# Substitutions in a minibinder against a Listeria 3D domain-containing protein

An arginine in a loop marks the site examined on this target, a 3D domain-containing protein from Listeria. The site also takes in other loops and a long helical stretch near the N-terminus. The binder was a helical minibinder of 64 residues.

Target sequence: MPNAASWQSDAEVNADKAAELEQQLAERNQEIERLKKQLSSSKVNTAPSIKTHWQTGEFTAYYPPTDVSEHAMQGNGITAQGDNLHKSQTCEGYQIVAAPPEIPFNTKLEIEVNGNVIRAIVRDRGGAIKGSKFDIALSDKSSATNFGRQSGKWRIIN

Starting binder sequence: SQEAVNEAVRITRELLRKYPEEFDEMSGDEAIAVTNEIFYRLTGKKVSFDEFKDVFIEAVKRAN

Co-folded model of the target and the binder:
């Protein structure tokens, strides 16, 4: 297949596609966010000054890859909020976690798993991190593998 | 090139500013991949993945 001709055509089509994707993303996200805000508004109390009750959750762990071959599956080690997990897995002294989109970025949590309590901060997302599932950022593959998949409890703190 | 990197930071910052709800649902890996692809589509210029990590980190800091 002629790659040079494809590149020229793809560049023009890709620019139009990027603009179209941006518009479609904005429209779809507005619709989803409106529904989310409706649900949140009907159930929101003065949340920032009131801790929530403990809720059951499921917890896994992830790590910044050290091998380029792992980037496709483990990502690049940079959180949605710009933290570099190769340097630190904490932010403001709190353990970095990925959380569902219903929990805003920078929300602080207490997480209880295996008899231990972890103070955490939401800095990331993940495709499998939905509902009451969380992914804890650890320093390396061994630590993440040893953590495994655990049931526990969590609550929002301020 | 440094010029391409600087342009990438500017464009990424604009995308983060224009589409905050969309990026709120993305992991860092998704956000980096999407912004790198949009930058390539808009300019035809390539920035390595390692350099684009730094682009994204810088853009997020200045978007606030």
């Amino acid at each position: 297949m002629p790659n040079a001709a494809s590149w020229q055509s793809d560049a023009e089509v890709n620019a139009d596609k990027a603009a179209e994707l941006e518009q479609q993303l904005a429209e779809r996200n507005q619709e989803i966010e409106r529904l989310k805000k409706q649900l949140s508004s009907s159930k929101v109390n003065t949340a920032p000054s009131i801790k929530t009750h403990w809720q059951t959750g499921e917890f896994t762990a992830y790590y910044p890859p050290t091998d380029v071959s792992e980037h496709a599956m483990q990502g690049n080690g940079i959180t949605a909020q710009g933290d570099n997990l190769h340097k630190s897995q904490t932010c403001e002294g709190y353990q970095i976690v990925a959380a569902p989109p219903e929990i805003p970025f920078n929300t602080k949590l207490e997480i209880e798993v295996n008899g231990n309590v972890i103070r955490a901060i939401v800095r990331d997302r993940g495709g499998a991190i939905k509902g009451s599932k969380f992914d804890i950022a650890l320093s390396d593959k061994s630590s993440a593998t040893n953590f495994g998949r655990q049931s526990g409890k969590w609550r929002i703190i301020n | 090139s440094q010029e391409a990197v600087n342009e990438a930071v500017r464009i990424t910052r604009e995308l983060l500013r224009k589409y905050p709800e969309e990026f709120d649902e993305m992991s860092g890996d998704e956000a980096i991949a999407v912004t790198n692809e949009i930058f390539y589509r808009l300019t035809g210029k390539k920035v390595s993945f390692d350099e684009f990590k730094d682009v994204f980190i810088e853009a997020v800091k200045r978007a606030n």

Nothing was measured: the structures were modelled, and the effect of each substitution was judged from those computed complexes. Each step was made on the best design up to that point, called the template, and compared with it.

## Binder helix 2 and its flanking loops

Step 1 tested D24K in helix 2. Binder D24 lay against target F105 and held target R125 through both a salt bridge and a backbone hydrogen bond. The result was a large predicted loss. The variant could not be placed reliably, so its contacts were unknown, but lysine probably turned an attraction to the arginine into a repulsion.

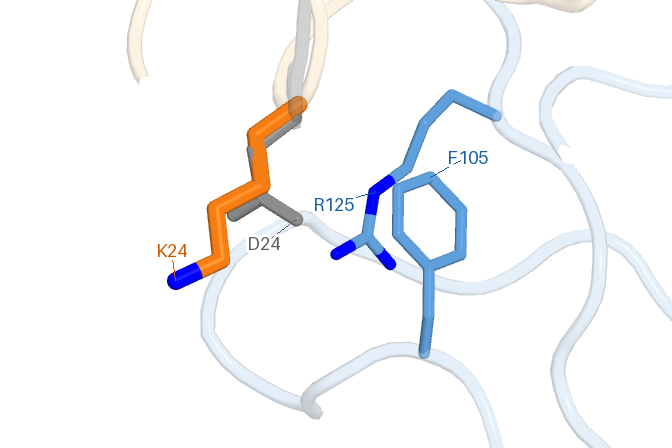
D24K laid onto the template's pose beside target F105 and R125, with the old side chain gray, the new one orange and target residues blue. Throughout, dashed lines are the polar contacts of just the one model drawn; the text follows the consensus of the predictions, so the two can differ.

Step 2 made E21Q, at a helix 2 position with no consistent contact with the target. Predicted binding was essentially unchanged, and the template was kept. The binder shifted, but glutamine found no lasting partner either, suggesting that removal of the charge alone offered little.

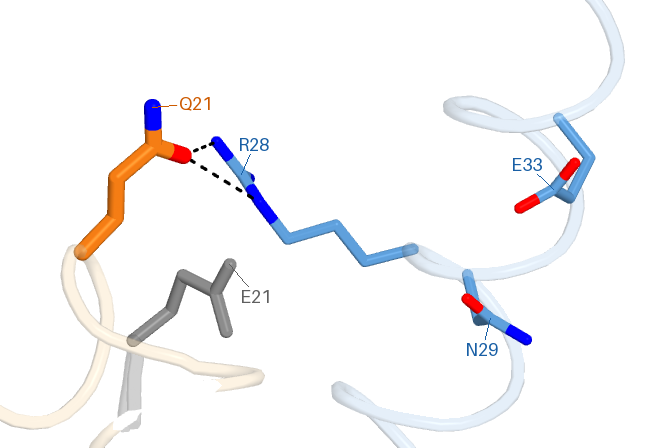
E21Q with target R28, N29 and E33.

In step 3, Y19E replaced a tyrosine in the loop before helix 2 that only grazed target A26. This variant was predicted to bind much more weakly, and no dependable complex emerged. The faint original contact did not explain so large an effect, although a charged side chain may have been a poor substitute for a largely nonpolar ring.

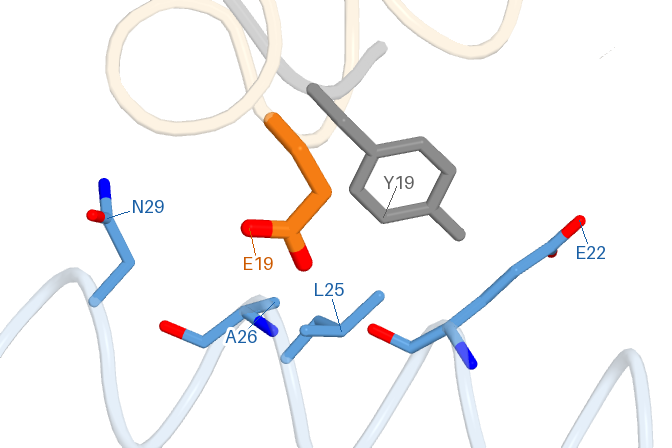
Y19E laid onto the template's pose, with target E22, L25, A26 and N29.

Step 4 exchanged the same tyrosine, with its light touch on target A26, for leucine (Y19L). Modelled binding stayed level, and tyrosine was retained. Leucine rested against target R28, which also formed a salt bridge with binder E22. Together, steps 3 and 4 suggested that position 19 needed nonpolar bulk more than the ring or hydroxyl in particular.

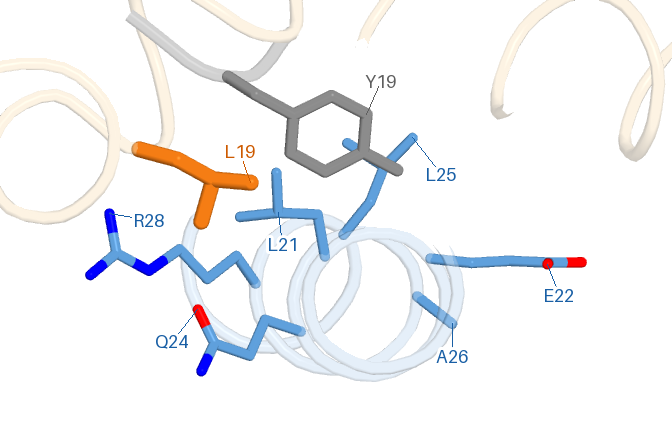
Y19L among target residues including L25, A26 and R28.

Step 5 introduced M26K in the loop after helix 2, where methionine made only glancing contact with target A80, F105 and R125. A large predicted loss followed, with the binder's placement left uncertain. Methionine may have supported the loop's shape, or a positive charge may have been unwelcome near target R125.

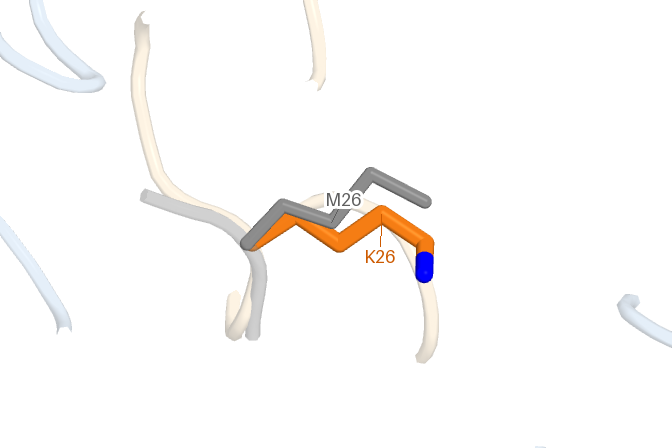
M26K laid onto the template's pose, with no target residue near enough to draw.

In step 6, E25F put an aromatic ring in place of a helix 2 glutamate that leaned on target P101. The variant was predicted to bind about as well as the template and was set aside. In a shifted pose, phenylalanine reached target L35, K36 and L39 as well as P101. Touching more of the target was evidently not enough for a predicted gain.

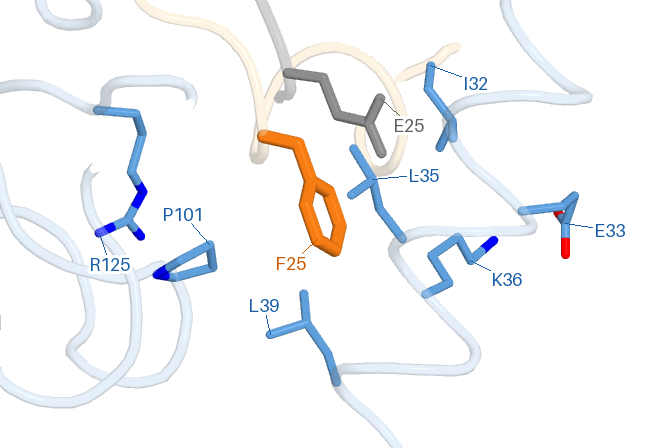
E25F with target residues including L35, K36, L39 and P101.

Step 7 returned to binder E21, which lacked a stable partner on the target, with E21L. The design was predicted to bind more tightly and became the template. The pose moved, yet leucine made no persistent contact, so the contacts did not explain the gain. Since glutamine had made no difference, leucine's nonpolar character or its preference for helices may have mattered more than the loss of charge.

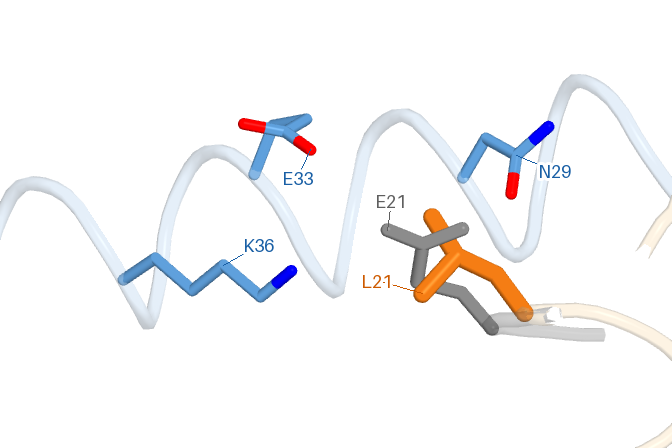
E21L with target N29, E33 and K36.

Step 8, F23Y, added a hydroxyl to a helix 2 ring that just brushed target F105. Predicted binding fell sharply, and the variant had no trustworthy pose. One possibility was that the ring occupied a snug, nonpolar space with no room or partner for a hydroxyl.

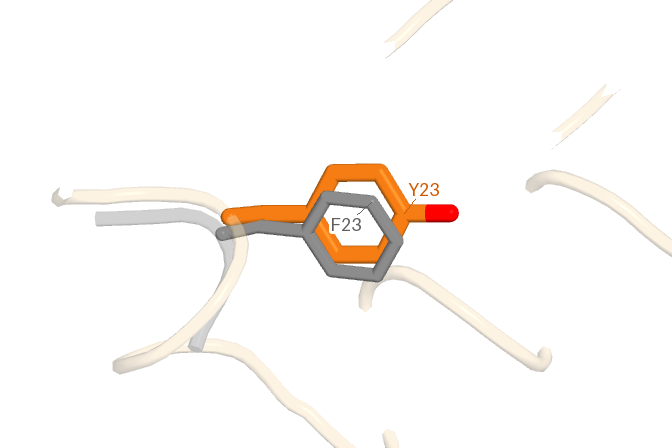
F23Y laid onto the template's pose, with no target residue within drawing range.

## Along the target helix

Step 9 combined L42K in helix 3 with F49S in helix 4. Binder L42 had scarcely reached target N14, and binder F49 had no regular contact with the target. The pair produced a large predicted gain, and both entered the template. Binder K42 formed a salt bridge with target E22, while S49 still had no steady partner. Pairing lysine with an acidic residue on the target helix was a plausible cause, but neither substitution was tested alone, so the credit could not be assigned.

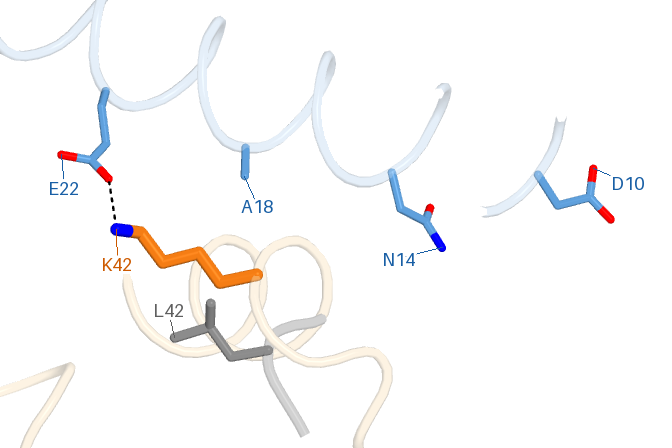
L42K with target D10, N14, A18 and E22.

Step 10 shortened the binder's own E22, which lay against target L25 and R28, to alanine (E22A). This brought a predicted gain and was carried forward. Alanine sat against target R28 and N29 and made a backbone hydrogen bond to N29. Its neighbours also engaged: binder Y19 met target N29, binder L21 made a backbone hydrogen bond to the same asparagine, and binder F23 settled on target L25. The small, helix-favoring side chain probably let helix 2 fit more closely against the target helix.

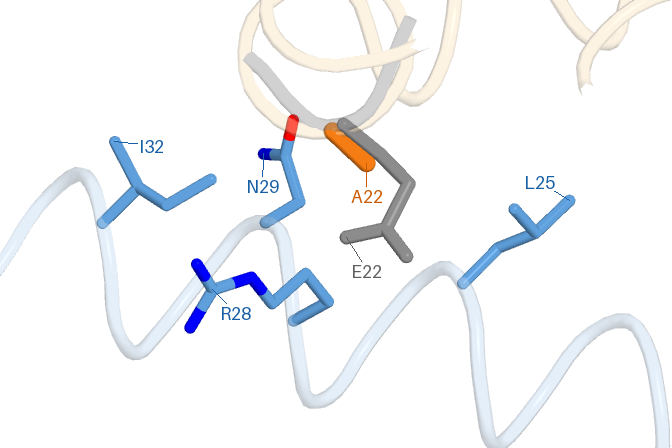
Binder E22A with target L25, R28, N29 and I32.

## The target loops

In step 11, F56Y altered a helix 4 ring that rested on target I78 and A80. There was no appreciable change in predicted binding, and the template stood. Tyrosine kept both contacts and added a hydrogen bond to the backbone of target A80. That bond may only have repaid the cost of taking the hydroxyl out of water.

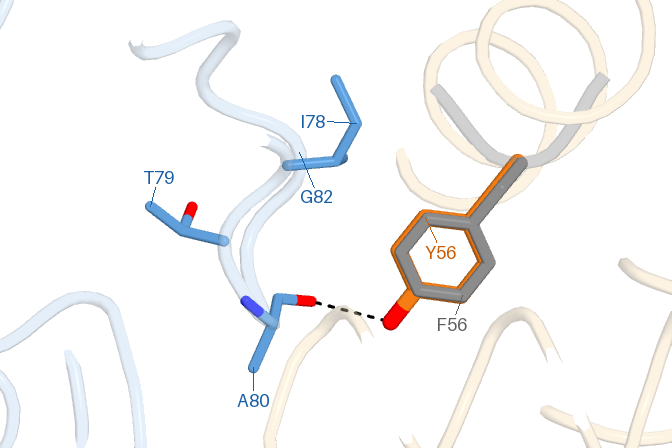
F56Y with target I78, T79, A80 and G82.

Step 12 made G28D at the start of helix 3, where glycine formed a backbone hydrogen bond to target D124. The predicted loss was large. The binder moved, and aspartate held no stable contact. Binder D24 lost its backbone hydrogen bond to target R125, and binder E25 lost both its salt bridge with target R28 and its contact with P101. Binder M26 and E30 engaged target R28 instead. The close backbone approach probably left no room for a side chain, especially an acidic one facing target D124, though size and charge were not tested separately.

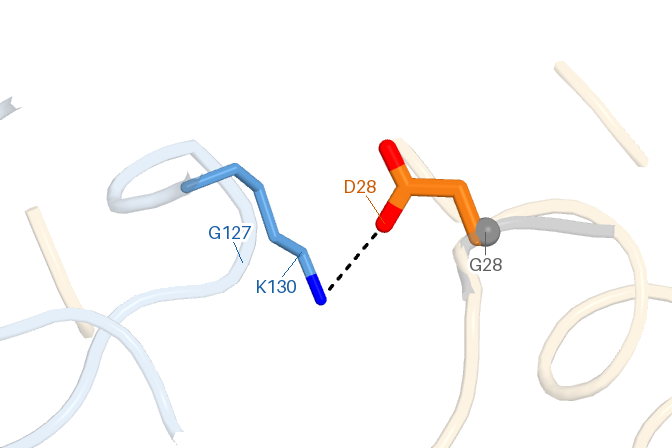
G28D with target G127 and K130, the template laid onto the variant's pose.

Step 13 changed the next residue, an aspartate lying against target G75, with D29T. Predicted affinity was about the same, so aspartate stayed. Threonine kept the contact with G75 and hydrogen-bonded to both the backbone and side chain of target N76. As in step 11, the new bonds may simply have replaced bonds to water.

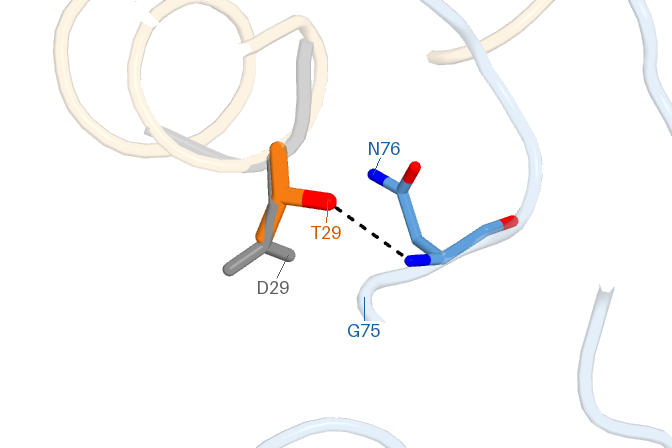
D29T with target G75 and N76.

## Helix 2 against the target helix

Step 14 tested L21F. By this point binder L21 lay along target N29, I32, E33 and K36, with a backbone hydrogen bond to N29. The variant was predicted to bind neither more tightly nor more weakly, and leucine remained. Phenylalanine reproduced those contacts. Elsewhere, binder D24 gained a salt bridge with target K36 and binder M26 met target R28, while binder E25 lost its salt bridge with R28. Either nonpolar side chain appeared to suit this surface.

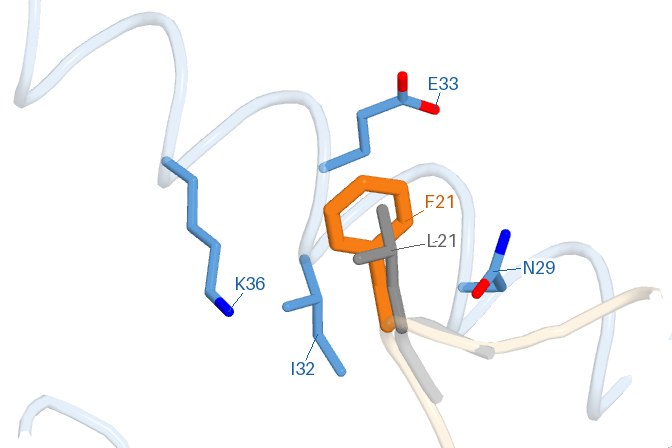
L21F with target N29, I32, E33 and K36.

In step 15, F23W enlarged the ring that now rested on target L25. Much weaker binding was predicted. Tryptophan made no consistent target contact, and binder L15 and I38 parted from target E22 and L21, respectively. Binder Y40 replaced R41 as the hydrogen-bond partner of target N14, while binder D29 bonded to target N76 and binder V34 met target L21. Taken with F23Y, this suggested a space fitted to phenylalanine that accepted neither of the larger, more polar rings.

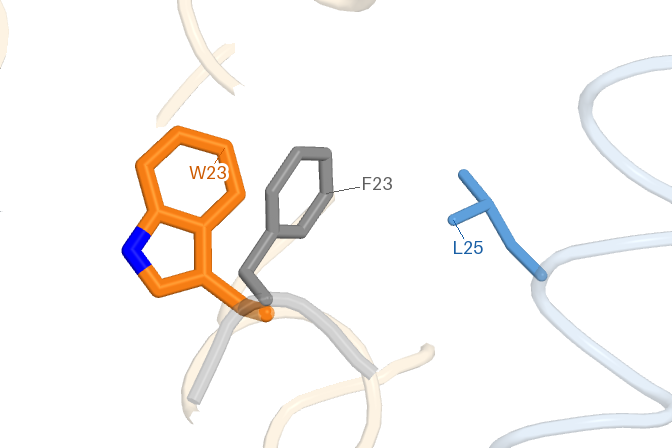
F23W with target L25.

## Binder helix 4

Step 16 applied K53N to a lysine that lay against target N76 and I78 and hydrogen-bonded to the backbone of N76. Predicted binding held steady, and the substitution was not adopted. Asparagine made its own hydrogen bond to target N76 and still touched I78, while target R28 traded its salt bridge with binder E25 for contact with binder M26. The shorter polar side chain apparently did a similar job without a positive charge.

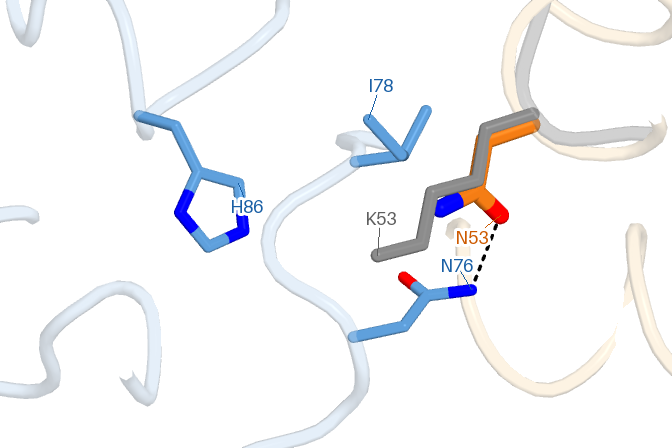
K53N with target N76, I78 and H86.

## The whole interface

The best design was the template established in step 10. It carried E21L, E22A, L42K and F49S, and was predicted to bind much more tightly than the starting binder.

Final binder sequence: SQEAVNEAVRITRELLRKYPLAFDEMSGDEAIAVTNEIFYRKTGKKVSSDEFKDVFIEAVKRAN

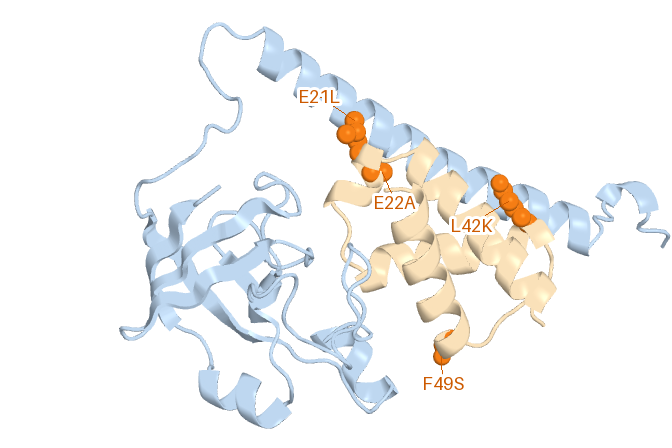
The final complex, with the target pale blue, the binder pale orange and side chains that differ from the start as orange spheres.

Along the target helix, the predictions favored a close, mostly nonpolar binder face: tyrosine or leucine at 19, leucine or phenylalanine at 21, a small alanine at 22 and phenylalanine at 23. These positions covered the region around target L25 and N29. Salt bridges bordered them, from binder K18 and K42 to target E22 and from binder E25 to target R28, although the predicted benefit of K42 was seen only together with S49.

At the target loops, the predictions favored aspartate at 24 opposite target R125, methionine at 26 and glycine at 28 beside target D124. Binder I32, F56 and I57 supplied nonpolar contact around target I78. Positions 29, 53 and 56 accepted threonine, asparagine and tyrosine, respectively, but their new hydrogen bonds brought no predicted gain. The modelled changes to avoid were lysine at 24 or 26, an acidic residue at 19 or 28, and a larger or more polar ring at 23, even where the original side chain hardly touched the target.